Researcher: The target is the Rad50/SbcC-type AAA domain-containing protein from Leptotrichia.

Target sequence: MEFYLLEFRLNGIKNIEKTIEISFYKQDIRNFNRENYNVKGIFGRNGIGKTAVIKGIEILRNIVLDSDYLILKSSLLNEIISKKLKECYLSAEFLVVDKNNKKHIFEHSISLKIENGKIIITKEIINKKS

Starting minibinder sequence: MEAELVYDLDDFPDEDDAQIFFRNVFKYMIEEAAEADGELRLEQVRDGDSIEITISMDLKDPDDVEEVINAIRRILREVREARNQ

Modelled complex:
Amino acid sequence: MEFYLLEFRLNGIKNIEKTIEISFYKQDIRNFNRENYNVKGIFGRNGIGKTAVIKGIEILRNIVLDSDYLILKSSLLNEIISKKLKECYLSAEFLVVDKNNKKHIFEHSISLKIENGKIIITKEIINKKS
Amino acid sequence: MEAELVYDLDDFPDEDDAQIFFRNVFKYMIEEAAEADGELRLEQVRDGDSIEITISMDLKDPDDVEEVINAIRRILREVREARNQ
């Protein structure tokens, strides 16, 4: 089973208030070719969003992997989530290639809010496309 | 098919327990549905002291629909049994 991140969107991380979108694969996904997949060459201007994007991907990944992540890492997340907004939005679109070479598109998005120092999920969506 | 489930946060000892529980429920539903042939949408929204889960399925095999429904029922039964302590 293979995973490929295709697109990531976020706001509310560090100083990023408006949603930014980063594409990792710009070709027609129906004809996905691993050789054209480029994880690091798609970012826009240097410096400003890059650390926040890396942090956002890491957060979303850890939310999926560890059921208690938001509790155990609440202090860290309080520092990373925008102090102005006290909330953030993370969204990933990814391709799964199963063992039979069938392609599945998943979207995973989550909205988090800081309440009394705790990190609360206010909305989460998983969308599997055929 | 579309199903909607509503939970009251006051039925849990605290919000941390509720959050861990719903993380595990959501992961289990994803795993069951990901193996099915068709489309699936899972949505969770917090509304005050309530959590609403919406499940929309367009699955090709009726047996897959039944399997997802039964998995959801089993998870819900486990929640209710845990709360009766």

Modeller: All structures and binding effects here come from computation rather than measurement.

Researcher: Binder Phe22 has no steady contact, and Arg41 lies against target Ile125. Would Phe22→His with Arg41→Tyr make a stronger or weaker binder?

Modeller: Stronger, by prediction, so this becomes the parent sequence, which only an improvement replaces. His22 hydrogen-bonds to target Glu124, while Tyr41 covers target Ile125 and Asn127. Either addition could explain the gain.

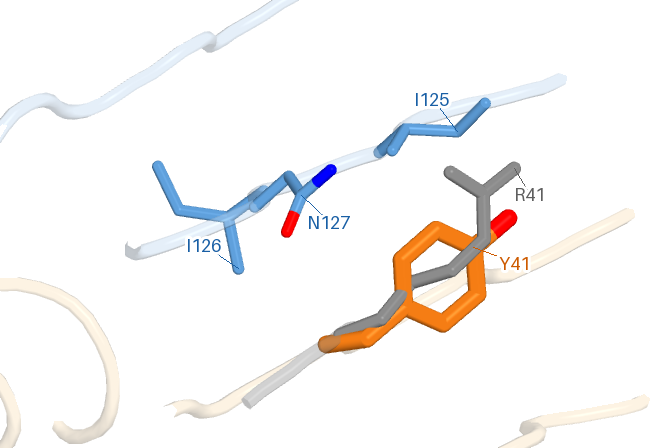
Arg41→Tyr beside target Ile125 and Asn127, with the old side chain gray, the new one orange and target residues blue. Each close-up shows one of several predicted models, with close polar atoms joined by dashes; the text counts only contacts that most of the models share.

Researcher: Binder Arg23 bonds to target Ile63's backbone and Glu124 and touches Ser67; Leu40 pairs backbones with target Lys128. Does Arg23→Lys with Leu40→Tyr at least match the parent sequence?

Modeller: No, it is predicted to fall far short. Lys23 keeps the Glu124 salt bridge but loses the hydrogen bond. Tyr40 leans on Lys128, and binder Gly38 and Leu42 lose contacts, suggesting that the ring crowds the strand.

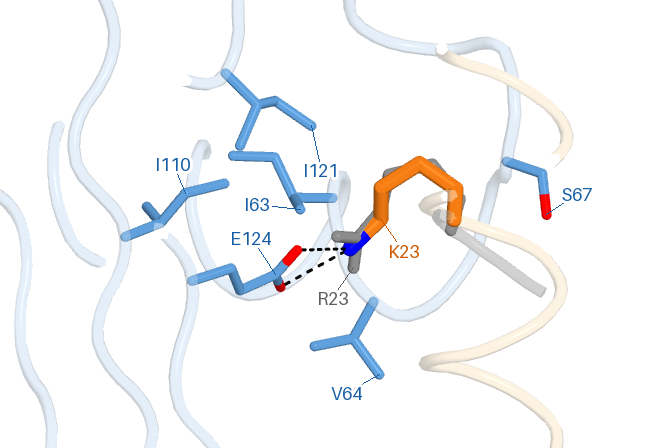
Arg23→Lys near target Ile63, Ser67 and Glu124.

Researcher: Binder Phe26 covers target Glu124 to Ile126, and Tyr41 touches target Ile125 and Asn127. How does Phe26→Asn with Tyr41→Leu alter recognition?

Modeller: Predicted recognition worsens. Asn26 hydrogen-bonds to Glu124, but both positions lose Ile125. One polar bond probably cannot replace two aromatic surfaces.

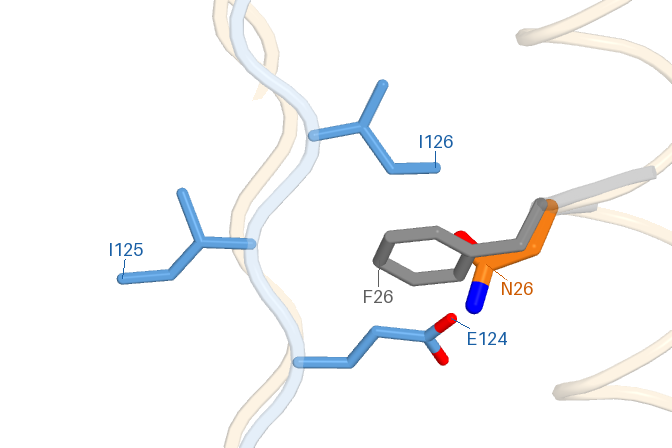
Phe26→Asn beside target Glu124, Ile125 and Ile126.

Researcher: Binder Asp16 touches target Ile71, and Gly38's backbone bonds to target Lys128 and Ser130. Does Asp16→Ile with Gly38→Asn improve on the parent sequence?

Modeller: No, computed binding declines. Ile16 still touches Ile71, but Asn38 loses Ser130 and binder Ala36 releases Lys128, despite new contacts from binder Asp37. The turn may need glycine's flexibility.

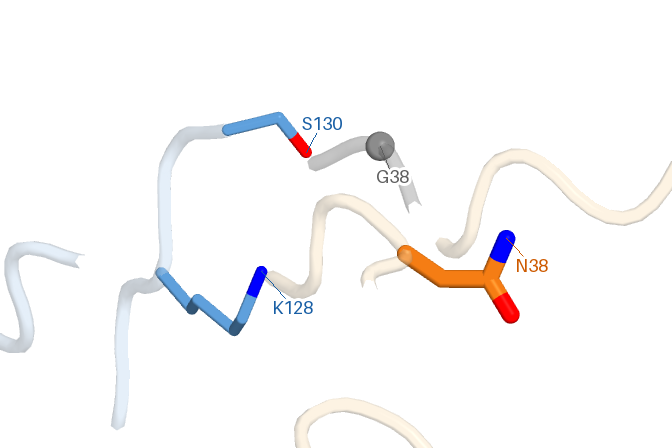
Gly38→Asn near target Lys128 and Ser130.

Researcher: Binder Leu42 pairs and packs with target Ile126, while Val45 touches target Lys123. Is binding impaired by Leu42→Asp with Val45→Phe?

Modeller: Yes, severely in the prediction, and no reliable bound arrangement emerges. A carboxylate against hydrophobic Ile126 is a plausible cause, though the bulky Phe45 could contribute.

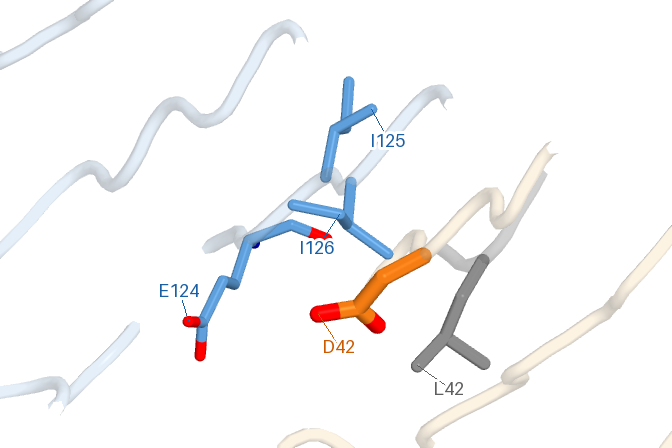
Leu42→Asp, overlaid on the earlier design's pose, near target Ile126.

Researcher: Binder Glu39 grazes target Lys128 to Ser130, and Leu40 pairs with Lys128. Does Glu39→Ile with Leu40→Tyr make the binder stick better?

Modeller: No, modelled binding is worse. Ile39 only brushes Lys128. Tyr40 keeps the pairing, but binder Gly38 loses its bond to Lys128 in both Tyr40 designs, which casts suspicion on the ring.

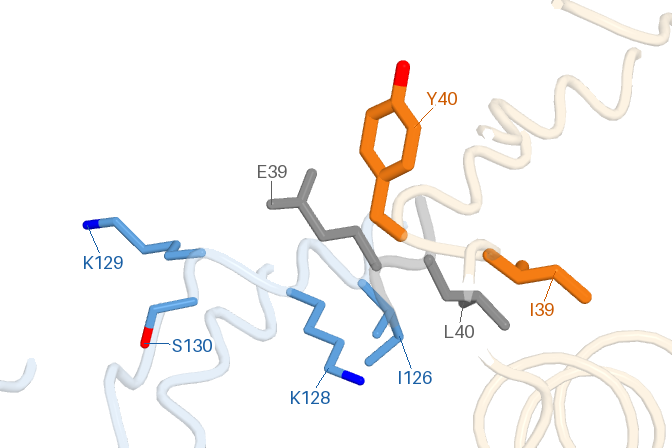
Leu40→Tyr and Glu39→Ile near target Lys128, Lys129 and Ser130.

Researcher: Binder Ala34 touches target Met1, and Glu43 touches target Ile125. Would Ala34→Leu with Glu43→Met be stronger or weaker?

Modeller: Neither; predicted binding is comparable, so the parent sequence stays. Leu34 reaches target Phe3, Val96 and Phe106, and Met43 adds target Lys123. The extra hydrophobic bulk seems to fit without net benefit.

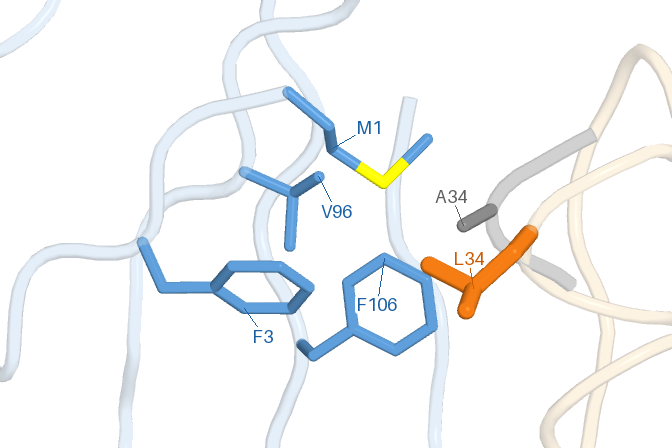
Ala34→Leu among target Met1, Phe3, Val96 and Phe106.

Researcher: Binder Glu39 skims the target's last three residues, and Leu42 pairs and packs with target Ile126. Does Glu39→His with Leu42→Val match the parent sequence?

Modeller: Yes, it is predicted to match it, without replacing it. His39 remains marginal. Val42 loses the packing but keeps the backbone pairing, perhaps because valine suits strands.

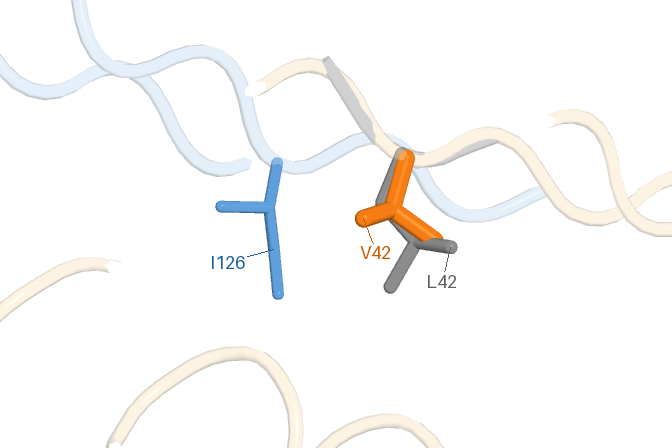
Leu42→Val beside target Ile126.

Researcher: Binder Asp16 rests on target Ile71, and Leu40 pairs with target Lys128. What does Asp16→Arg with Leu40→Ile do to recognition?

Modeller: Recognition is predicted to improve, and both substitutions are kept. Arg16 forms a salt bridge with target Asp68, Ile40 adds packing on Lys128, and binder Met29 meets target Ile126. Complementary charge and a strand-favoring side chain may both help.

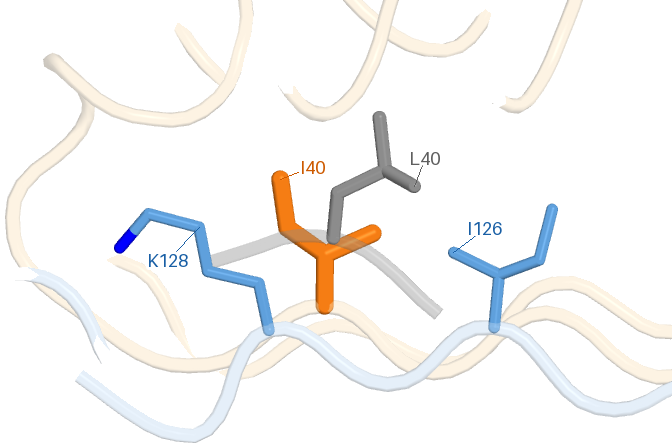
Leu40→Ile near target Ile126 and Lys128.

Researcher: Binder Ile40 pairs and packs with target Lys128; Leu42 pairs with target Ile126. Does Ile40→Thr with Leu42→Ala improve binding?

Modeller: No, computed binding drops sharply. The backbone bonds survive, but Thr40 stops packing on Lys128 and the binder's helix contacts rearrange. These smaller side chains may give the helix too little support.

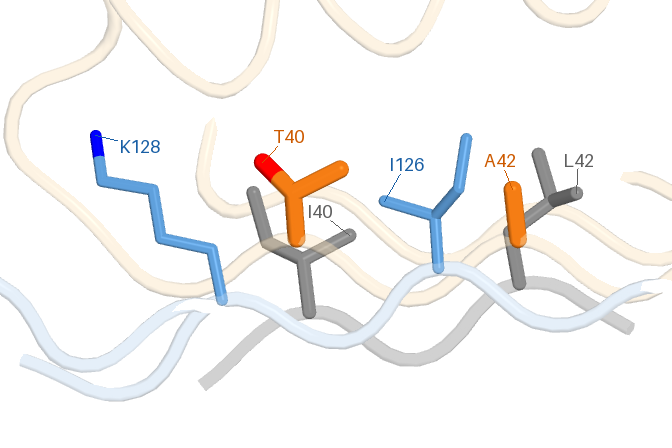
Ile40→Thr and Leu42→Ala beside target Lys128 and Ile126.

Researcher: Binder Ala33 grazes target Lys128, and Glu43 lies across target Lys123 and Ile125. Does Ala33→Ile with Glu43→Asp impair binding?

Modeller: Yes, according to the prediction. Ile33 gains nothing, and Asp43 loses the packing. Since methionine keeps those contacts, length probably matters more than charge at 43.

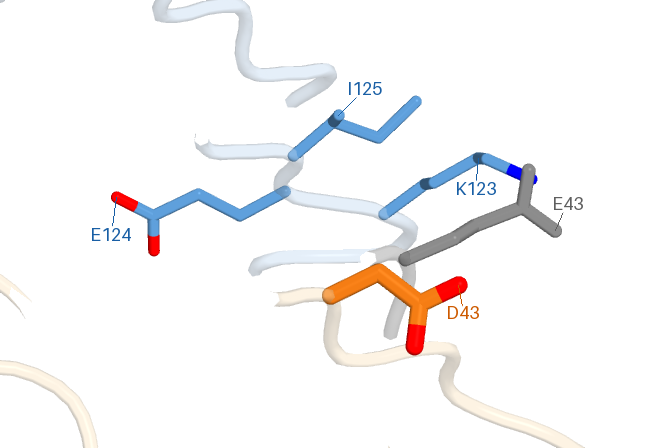
Glu43→Asp near target Lys123 and Ile125.

Researcher: Binder Glu35 and Glu39 both brush target Lys128, with Glu39 also near Lys129. Does Glu35→Ser with Glu39→Asp help the binder stick?

Modeller: No, predicted binding is worse. Asp39 bonds to target Ser130's backbone, but Ser35 makes no lasting contact, and binder Ile30 leaves target Phe3 and Phe94. Serine may weaken the helix.

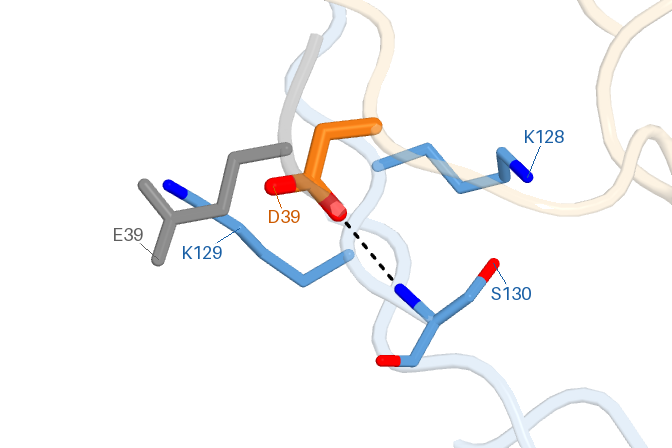
Glu39→Asp near target Lys128, Lys129 and Ser130.

Researcher: Binder Gly38's backbone bonds to target Lys128, and Tyr41 covers target Ile125 and Asn127. Is Gly38→Tyr with Tyr41→Phe stronger or weaker?

Modeller: Much weaker, as modelled. Phe41 preserves its contacts, whereas Tyr38 loses hold of the target. As with asparagine, replacing glycine may distort the turn, though the missing hydroxyl at 41 could also matter.

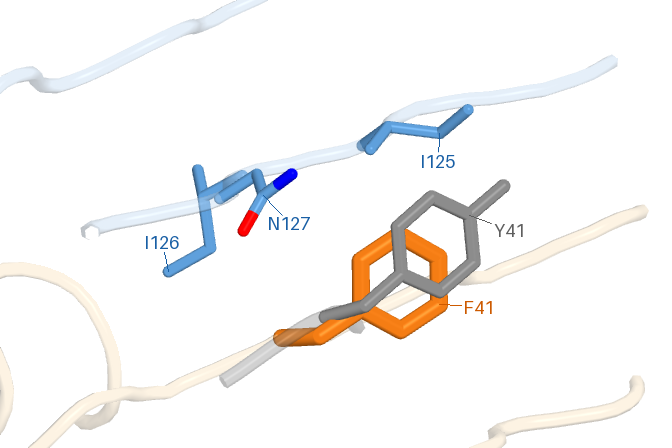
Tyr41→Phe beside target Ile125 and Asn127.

Researcher: Binder Glu15 skims target Ile119 to Ile121, and Gln44 pairs with target Glu124. Does Glu15→Asp with Gln44→Leu hold up against the parent sequence?

Modeller: No, the prediction puts it far below. Leu44 keeps the pairing and Asp15 grazes target Lys118, but binder Arg16 loses its salt bridge and Phe26 leaves target Val64. The helix may shift, though the local contacts don't show why.

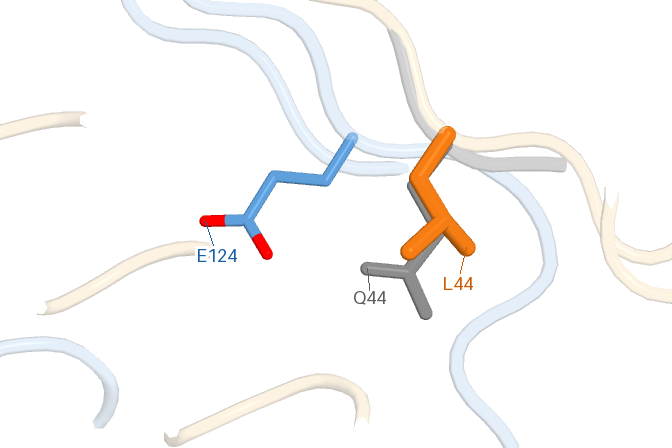
Gln44→Leu beside target Glu124.

Researcher: Binder Arg16 forms a salt bridge with target Asp68, and Val25 touches target Ile126. How does Arg16→Gln with Val25→Met change recognition?

Modeller: Predicted recognition worsens greatly. Neutral Gln16 touches target Ile71 instead, Met25 has no steady partner, and binder Phe26 leaves target Val64 and His108. Losing the charge pair may unseat the helix.

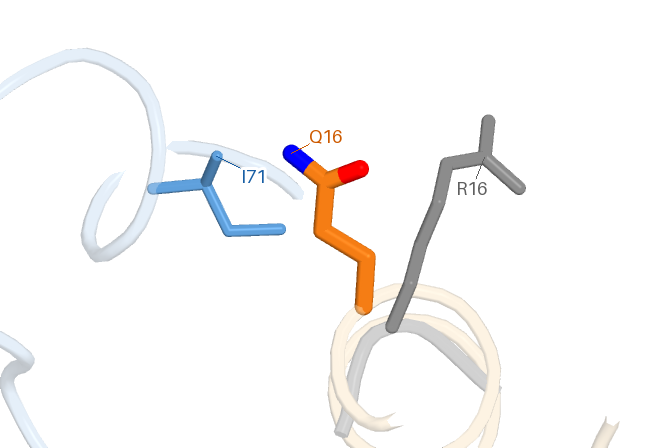
Arg16→Gln near target Ile71, with the old binder overlaid on the new pose.

Researcher: Binder Arg23 now only grazes target Val64, Leu65 and Ser67, and Glu39 grazes target Lys128 and Lys129. Does Arg23→Lys with Glu39→Asp improve binding?

Modeller: Yes, computed binding improves, giving a new parent sequence. Lys23 packs against Val64, while Asp39 touches Lys129 and bonds to target Ser130's backbone. Each appeared earlier in a losing design, so their former partners, or the different background, probably account for those losses.

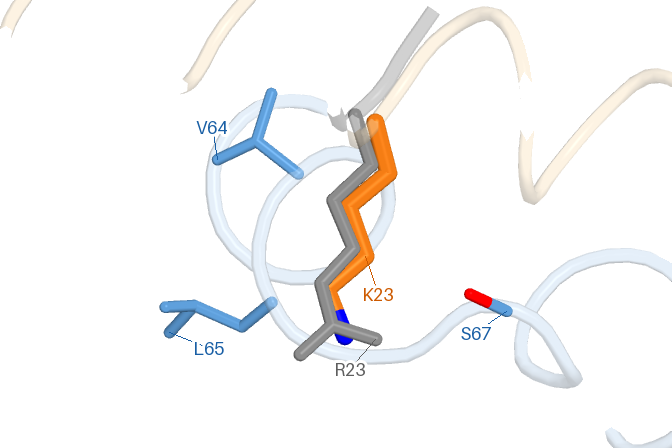
Arg23→Lys near target Val64, Leu65 and Ser67.

Researcher: Binder Met29 rests on target Ile126, and Asp39 holds target Lys129 and Ser130. Is binding impaired by Met29→Ser with Asp39→Gly?

Modeller: Yes, heavily in the model. Both positions lose those contacts, and binder Phe26 and Ile30 shed hydrophobic partners. The replacements are probably too small to hold either site.

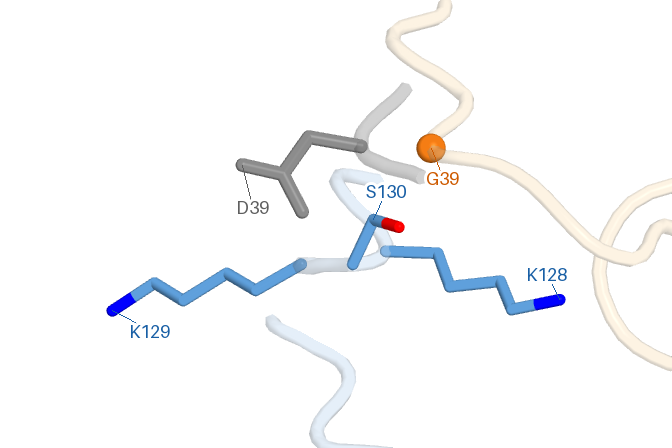
Asp39→Gly near target Lys128, Lys129 and Ser130.

Researcher: Binder Ala36's backbone bonds to target Lys128; Arg46 pairs with target Thr122 and packs against it and Ile120. Does Ala36→Lys with Arg46→Glu make it stick better?

Modeller: No, predicted binding worsens. Lys36 adds a backbone bond to target Ser130, but Glu46 keeps only the pairing, and binder Arg16's salt bridge disappears. Arginine's longer chain may help secure this end.

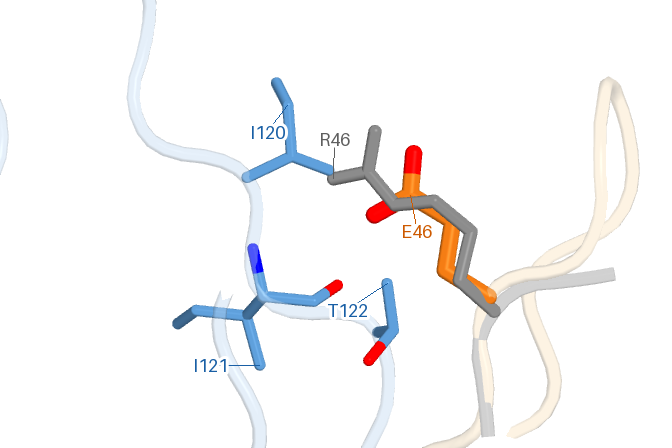
Arg46→Glu near target Ile120 and Thr122.

Researcher: Binder Gln19 touches target Ser67, Leu70 and Ile121, while Ile53 has no steady contact. Would Gln19→Asn with Ile53→Val be stronger or weaker?

Modeller: Stronger, by prediction, and both are kept. Asn19 only grazes the target and Val53 stays clear, but binder Ile20 gains target Ser67 and Lys23 gains target Leu65. The shorter side chain at 19 may let the helix settle, although neither substitution is isolated.

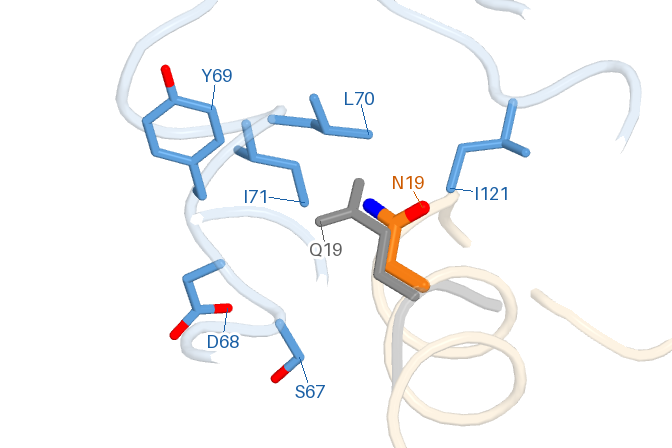
Gln19→Asn near target Ser67, Leu70 and Ile121.

Researcher: Which design is best overall?

Modeller: That last one, which has a confidently modelled interface and is predicted to bind far better than the start.

Final sequence: MEAELVYDLDDFPDERDANIFHKNVFKYMIEEAAEADGDIYLEQVRDGDSIEVTISMDLKDPDDVEEVINAIRRILREVREARNQ

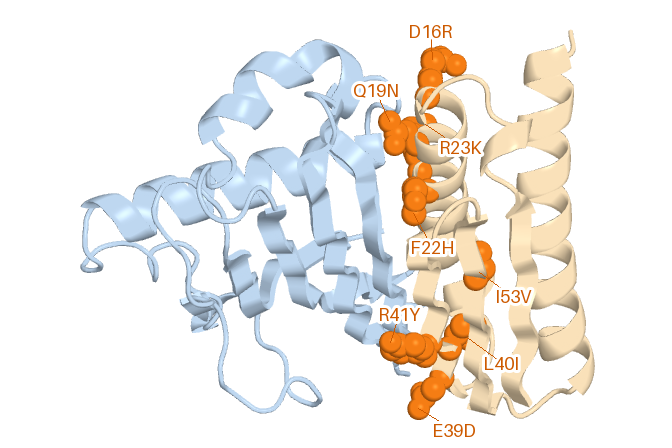
The final complex, with the target pale blue, the binder pale orange and side chains that differ from the start as orange spheres.

Researcher: What does this target want from a binder?

Modeller: The predictions favor a strand, binder residues 40 to 46, paired with target Thr122 to Lys128. It does well with isoleucine at 40, tyrosine at 41, leucine or valine at 42, and long side chains at 43 and 46. Gly38 and Asp39 hold the target's tail.

On the binder's helix, they favor hydrophobic Phe26, Met29 and Ile30 against the patch around target Phe94 and Ile126. Arg16 pairs with target Asp68, His22 bonds to target Glu124, and Lys23 lies along target Val64 and Leu65.

Because the substitutions come in pairs, individual preferences remain inferences. The predictions argue against replacing Gly38, putting tyrosine at 40 or an acid at 42, removing the positive charge at 16, and trading hydrophobic packing for small polar side chains.